Student: The target is a UPF0158 family protein from Bacilli.

Target sequence: MVQVAIQDIVDAIGMTGTEDQYYLDLGTGDLLFYSDMAADEDDVQERLDAGDDQLLPLPDLYEINDYATMAAFVDTQDDPVNGELARAIQGRGAFRRFKDEIIRLGVAQAWYAFEAAAHYELAVAWCNENHVAYTEKA

Starting binder sequence: MPPMSEVQREMAFYLFLYFKERFPGMTSQELKDLAELYVLDPELSKTGTDLYFERRKEMKERRKRQ

Here is the predicted structure of the unmutated complex.
């Protein structure tokens, strides 16, 4: 059984973008980035096509659901920050507006801690669901 | 600030790993910011590319030992 530093999974979750897919290589313990538009230097597509069961997919952007995390953070804030952030996350461009607003409103550090905690919970849940042993030490 | 492309995100991820091994005292946010700087800043991106390929070479060498 592969053992990972939980923070490595948390970090990959935090760096996952649209159409990105990270894999844990159970044979090496490496985290691998995959995307249709990037070079496939690790032969991820070829291994998956061959039925390789050593590549374990991490959560994708939809499973991570950063919008829900932003909404939960807004609920922790008192007015006027609450109202301003609630408006910022409405509609298209929510993520960019939210990122700008937390800096302007002076709550960026609180957000970074909240986001890290949410990603940690996701990482632990993912490890448990997939029977991946993890350590708290890097 | 424009969003990074898939290629840029790939580069940033492997630079993040490169810096994490060498600067274990830095926070994840600091490492992410540093990696993105080496991808996006015109004065640093040549060095970023060199370090990206060094990281990928290290990973390939590890796989050969298996």
């Amino acid at each position: 059984m592969v053992q990972v530093a939980i923070q490595d999974i948390v970090d990959a979750i935090g760096m996952t973008g649209t159409e990105d897919q990270y894999y844990l290589d159970l044979g090496t313990g490496d985290l691998l980035f995959y995307s249709d538009m990037a070079a496939d230097e690790d032969d991820v597509q070829e291994r998956l096509d061959a039925g390789d069961d050593q590549l374990l997919p991490l959560p994708d952007l939809y499973e991570i659901n950063d919008y829900a995390t932003m909404a939960a953070f807004v609920d922790t804030q008192d007015d006027p920050v609450n109202g301003e952030l609630a408006r910022a996350i409405q509609g298209r461009g929510a993520f960019r507006r939210f990122k700008d607003e937390i800096i302007r409103l002076g709550v960026a550090q609180a957000w970074y801690a909240f986001e890290a905690a949410a990603h940690y919970e996701l990482a632990v849940a993912w490890c448990n669901e997939n029977h991946v042993a993890y350590t708290e030490k890097a | 600030m424009p969003p990074m492309s898939e290629v840029q995100r790939e580069m940033a991820f492997y630079l993040f790993l490169y810096f994490k091994e060498r600067f274990p005292g830095m926070t994840s946010q600091e490492l992410k910011d540093l990696a993105e700087l080496y991808v996006l800043d015109p004065e640093l991106s040549k060095t970023g590319t060199d370090l990206y390929f060094e990281r990928r070479k290290e990973m390939k060498e590890r796989r050969k030992r298996q």

Tutor: Every structure and outcome here is a computed prediction, untested by experiment.

Student: What is the expected effect of the binder swap R56H?

Tutor: Essentially none on binding. In the binder's third helix, R56 forms a salt bridge with target D42. Histidine hydrogen-bonds to that aspartate instead and rests against target E41, which may compensate. The starting sequence remains the working design.

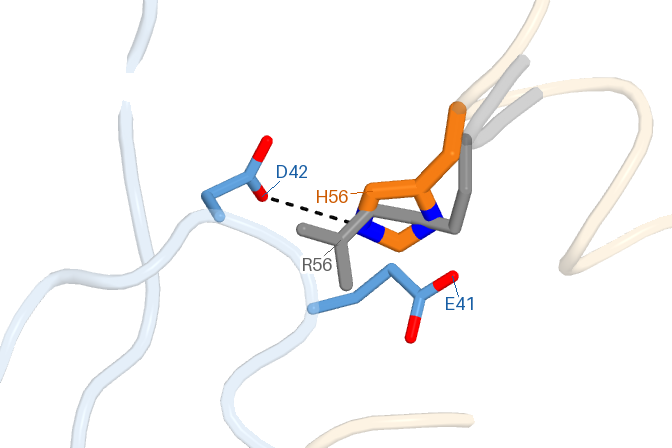
R56H beside target E41 and D42, with the old side chain gray, the new one orange and target residues blue. Dashes in these pictures mark polar contacts in a single prediction; the text counts only contacts that most of the models share.

Student: Explain what Y14F does to binding.

Tutor: It is predicted to impair binding severely. Y14, in the binder's first helix, lies against target F33 and hydrogen-bonds to its backbone. Phenylalanine keeps the ring but lacks the hydroxyl, and no reliable bound arrangement emerges. That hydrogen bond probably helps fix the helix in place, so Y14 stays.

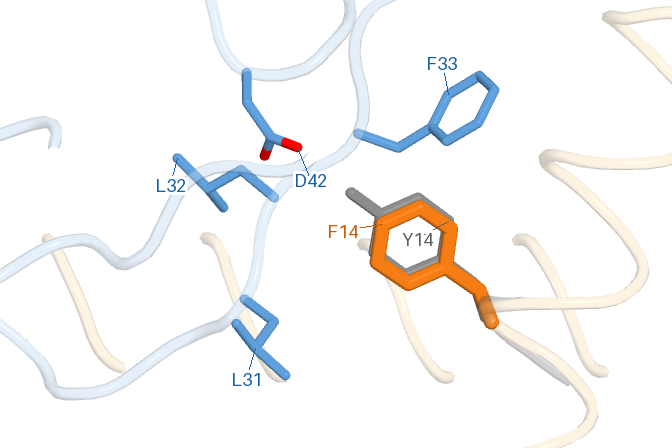
Y14F with target L31, L32, F33 and D42.

Student: Summarise the consequence of F16Y.

Tutor: Greatly reduced predicted binding. Binder F16, also in the first helix, fits against target D11 and M15. With tyrosine, the complex cannot be modelled with confidence. The added hydroxyl may crowd the site or be costly to shield from water, so we keep phenylalanine.

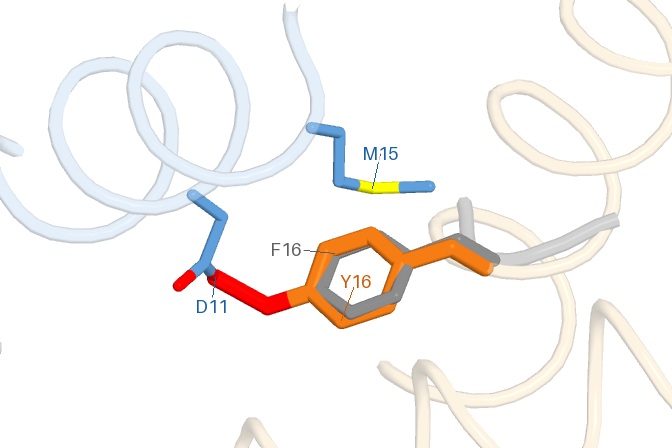
F16Y with target D11 and M15.

Student: Would dropping R9S plus K20E mean missing a better binder?

Tutor: No, predicted binding falls sharply. In the first helix, binder R9 forms a salt bridge with target D20, hydrogen-bonds to the backbone of target T18, and touches the target's G17 and F33. Binder K20 pairs with target D8 and D11. The variant has no dependable placement. Serine shortens one side chain, while glutamate would bring negative charge toward two aspartates, but their effects cannot be separated.

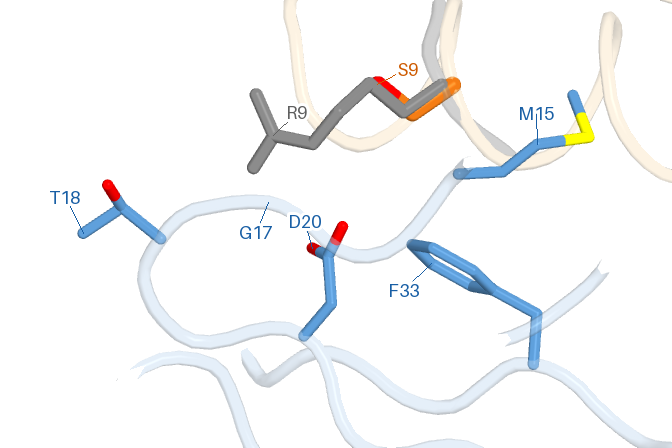
R9S overlaid on the working design's pose, with target M15, G17, T18, D20 and F33.

Student: What should I expect from R63A?

Tutor: No real effect on predicted binding. Binder R63, late in the third helix, leans on target T28 and forms a salt bridge with target D42. Alanine loses the bridge and only grazes T28, suggesting those contacts contribute little here. With no gain, the working design keeps arginine.

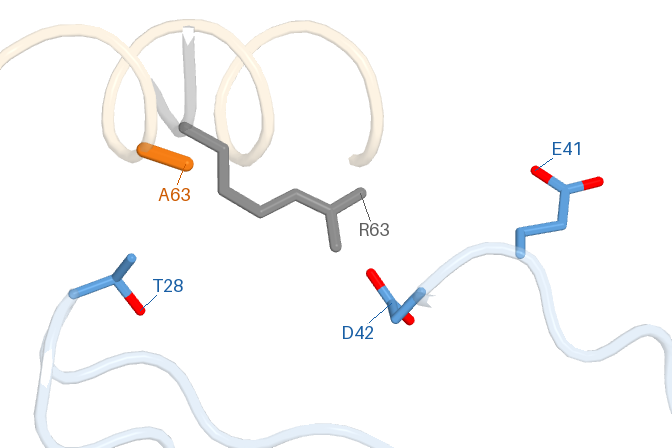
R63A with target T28, E41 and D42.

Student: What do Y14Q and L17I do together?

Tutor: They badly impair predicted binding, leaving no convincing complex. Glutamine can form hydrogen bonds, but lacks the ring that binder Y14 sets against target F33. Together with Y14F, this suggests that both ring and hydroxyl matter. However, binder L17, which has no consistent target contact, could affect the first helix's stability when replaced. Neither swap is kept.

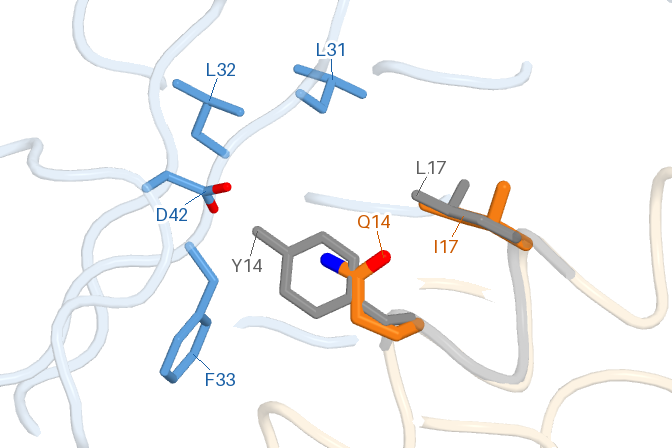
Y14Q and L17I with target L31, L32, F33 and D42.

Student: Sum up E6K with S28N.

Tutor: Much weaker expected binding, so both are discarded. Binder E6, early in the first helix, touches target S35 and M37, hydrogen-bonding to the serine and to the methionine's backbone. Binder S28, in the second helix, hydrogen-bonds to target Q7 and D11. The variant finds no trustworthy position, and this pair alone cannot tell us which swap is responsible.

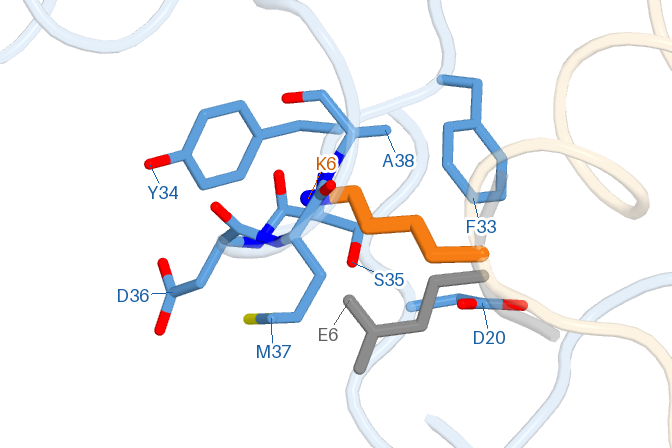
E6K overlaid on the working design's pose, with target D20, F33, S35, M37 and A38.

Student: If I skip S28N on its own, do I miss an improvement?

Tutor: No, it too is predicted to bind far worse, with no credible complex. Asparagine is polar like serine but larger, and may fit poorly beside target Q7 and D11 or suit the start of the helix less well. Since this swap is damaging enough alone, the previous design says little about E6K. We still have the starting sequence.

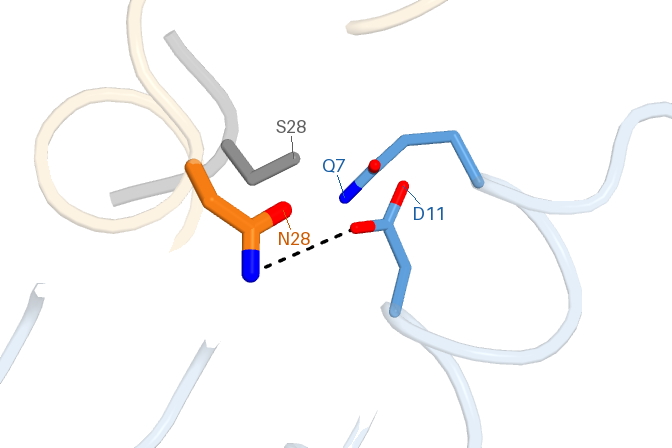
S28N with target Q7 and D11.

Student: What is the expected effect of F13I with K20F?

Tutor: They are expected to diminish binding greatly. Binder F13, midway along the first helix, nestles among target A12, M15, Y22 and L31. Isoleucine may fill that hydrophobic patch poorly, and phenylalanine cannot replace binder K20's salt bridges to target D8 and D11. Either could explain why the binder's placement becomes uncertain, and neither is adopted.

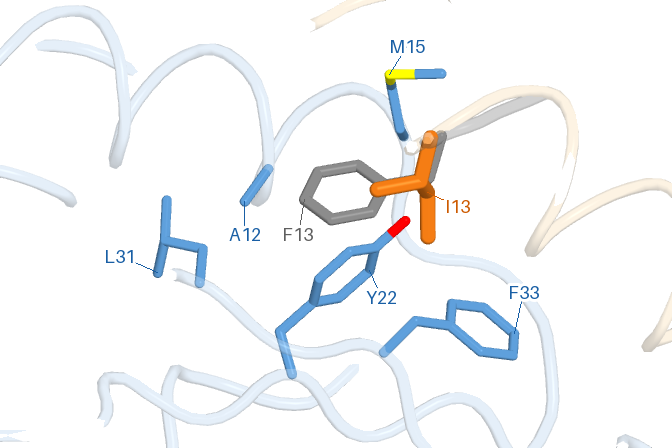
F13I overlaid on the working design's pose, with target A12, M15, Y22, L31 and F33.

Student: Explain what E6V does.

Tutor: It enhances predicted binding. Valine gives up glutamate's hydrogen bonds and sits against target F33 and M37. A compact nonpolar group plausibly suits those greasy side chains better than a charge does. Elsewhere, binder F13 gains contact with target F33 and binder K32 with target M15, although binder R9 and E10 lose some packing. E6V enters the working design.

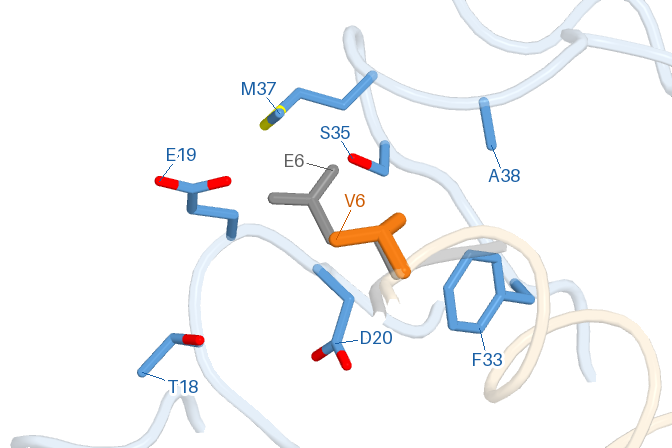
E6V with target F33, S35, M37 and A38.

Student: What is the consequence of R9E?

Tutor: Largely unaltered predicted binding. The binder loses its salt bridge to target D20 and its hydrogen bond to the backbone of target T18, and places like charges close together. Glutamate does touch target F33, and binder R55 gains a salt bridge to target D30, which may offset this. R9 stays, though its tolerance hints that K20E was the more harmful half of that earlier pair.

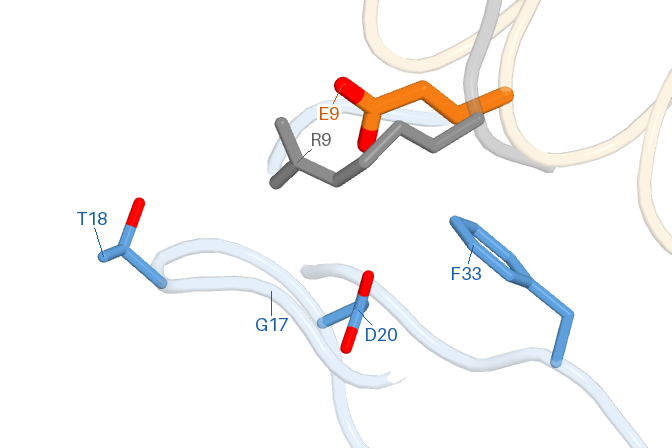
R9E with target G17, T18, D20 and F33.

Student: Would leaving out E10K cost me a better binder?

Tutor: Yes, keep it; it is predicted to bind better. Binder E10, in the first helix, rests on target F33. Lysine preserves that contact and adds a hydrogen bond to the backbone of target A39 and a salt bridge to target E41. Binder Y52 and R56 also engage E41. Positive charge seems to suit this acidic loop, and the working design now carries E6V and E10K.

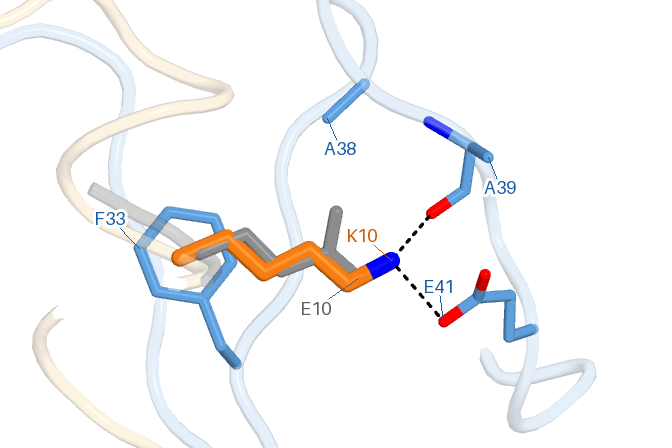
E10K with target F33, A38, A39 and E41.

Student: What should F16R do to binding?

Tutor: It is expected to diminish it drastically, and the binder has no well-defined placement. Arginine might seem a good partner for target D11, but binder F16 also covers target M15. Both tyrosine and arginine fare badly here, suggesting a need for a nonpolar side chain. F16 remains.

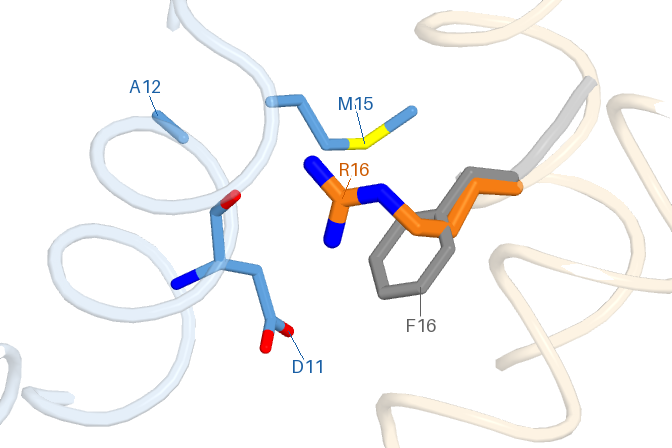
F16R overlaid on the working design's pose, with target D11, A12 and M15.

Student: What does Q66P do?

Tutor: It leaves predicted binding about the same. Q66 is the binder's last residue, in a loop that only brushes target G27 and T28. Proline makes no lasting contact, but there was apparently little to lose. The working design is unchanged.

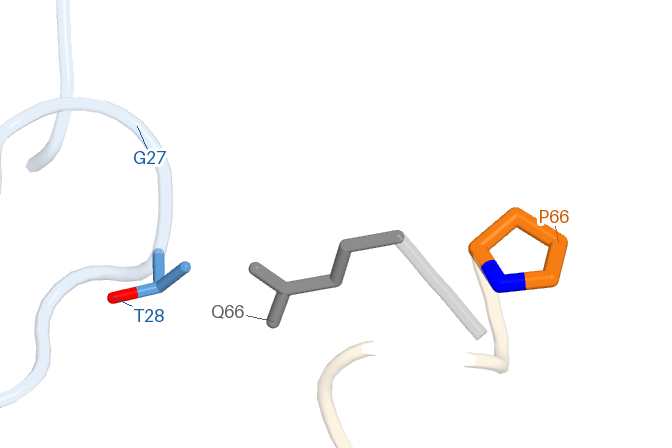
Q66P with target G27 and T28.

Student: Summarise V6A with Q66R.

Tutor: Similar expected binding, so neither is carried forward. Alanine keeps valine's contact with target M37 but loses target F33, while the new arginine settles against target T28. Other binder contacts appear, including V7 with target A38 and R63 with target D30. Gains may balance losses, or both swaps may be mild.

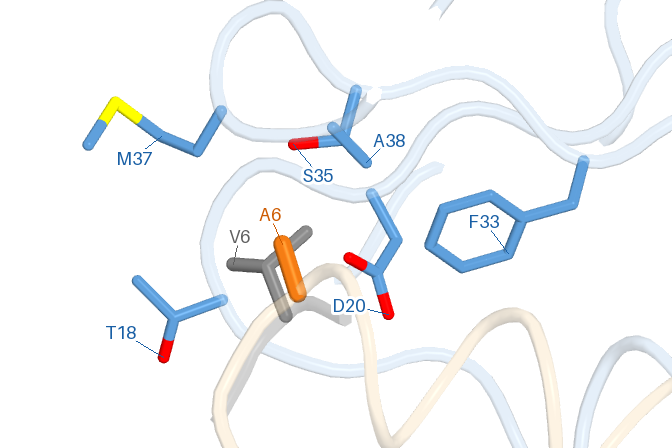
V6A with target F33, S35, M37 and A38.

Student: Would I miss a better binder by dropping V6F with K32Q?

Tutor: No, drop it; predicted binding declines steeply. Phenylalanine touches target E19 and M37, losing valine's contact with target F33. In the binder's second helix, glutamine scarcely reaches target M15, which K32 lay against. Binder R63 also exchanges its salt bridge to target D42 for a backbone hydrogen bond. The ring may be too bulky, but K32Q could share the blame.

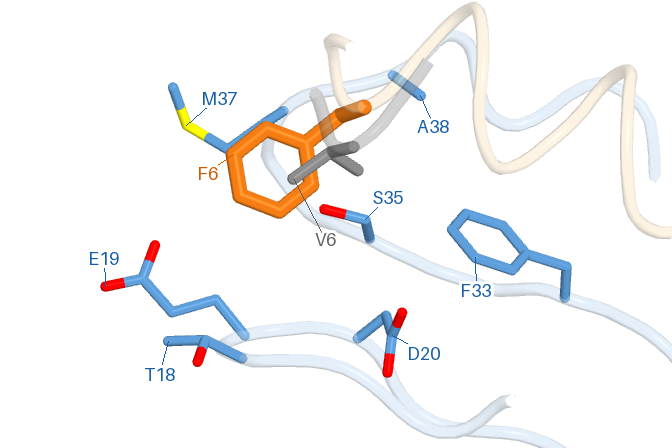
V6F with target E19, F33, M37 and A38.

Student: What is the expected effect of S28P with M59I?

Tutor: They are expected to enhance binding, and both join the working design. Proline loses serine's hydrogen bonds to target Q7 and D11, so those are evidently dispensable here. Isoleucine, in the third helix, touches target D30 just as methionine did. Binder R63 moves its salt bridge from target D42 to D43 and hydrogen-bonds to D42's backbone, while binder Q66 bonds to the backbone of target G27. Proline often suits a helix's first turn, but the contacts do not clearly explain the gain or assign it to either swap.

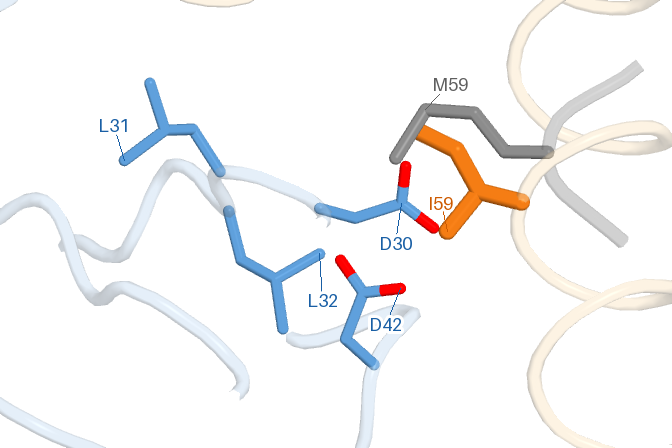
M59I with target D30, L31, L32 and D42.

Student: Explain what V6T with K10N does.

Tutor: The pair strongly impairs predicted binding and is not kept. Threonine retains valine's contacts with target F33 and M37. Asparagine still touches F33, but loses lysine's links to target A39 and E41, and binder Y52 and R56 also let go of E41. Losing that network is a plausible cause, although threonine's hydroxyl may also be unwelcome in a nonpolar spot.

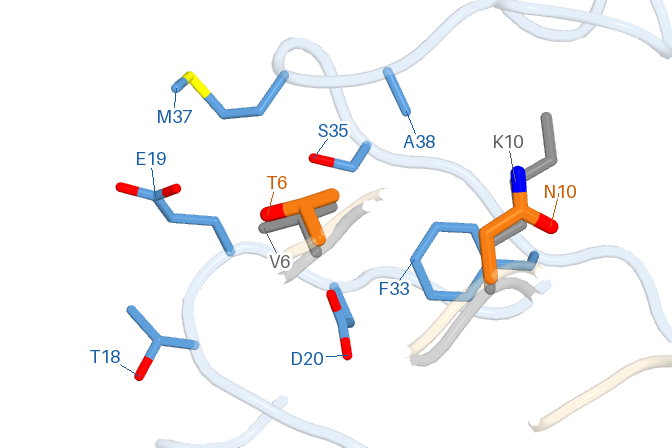
V6T and K10N with target F33, M37, A38 and neighbouring residues.

Student: Which design is best overall?

Tutor: The one carrying E6V, E10K, S28P and M59I. It is predicted to bind far better than the start, with a confidently modelled interface.

Final binder sequence: MPPMSVVQRKMAFYLFLYFKERFPGMTPQELKDLAELYVLDPELSKTGTDLYFERRKEIKERRKRQ

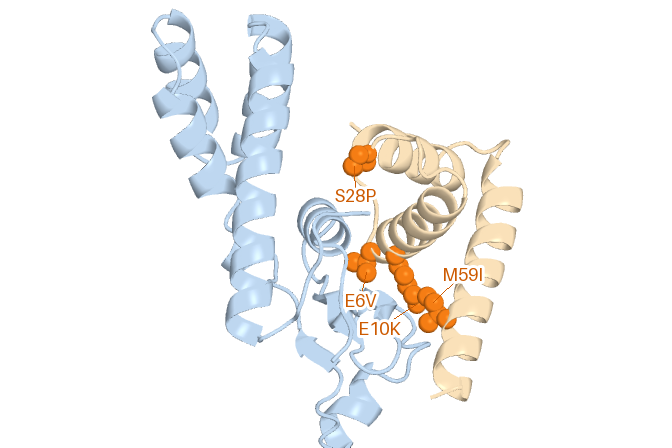
The final complex, with the target pale blue, the binder pale orange and side chains that differ from the start as orange spheres.

Student: What does this target want from a binder?

Tutor: The predictions favor an aromatic core on the binder's first helix: Y14 with its hydroxyl at the backbone of target F33, F16 against target M15, and probably F13 in the patch around target Y22 and L31. Binder position 6 seems to prefer a small nonpolar residue beside target F33 and M37.

Around that core, they favor lysine at binder position 10 for target E41, supported by binder Y52 and R56, and probably K20 for target D8 and D11, though K20 is never changed alone. Binder P28 and I59 are favored as a pair, while binder positions 9, 56, 63 and 66 tolerate the swaps tried singly.

They argue against removing the binder's Y14 hydroxyl, adding polarity at its position 16 or placing asparagine at 28. Less certainly, avoid bulk at binder position 6 and giving up the positive charge at 10 or 20.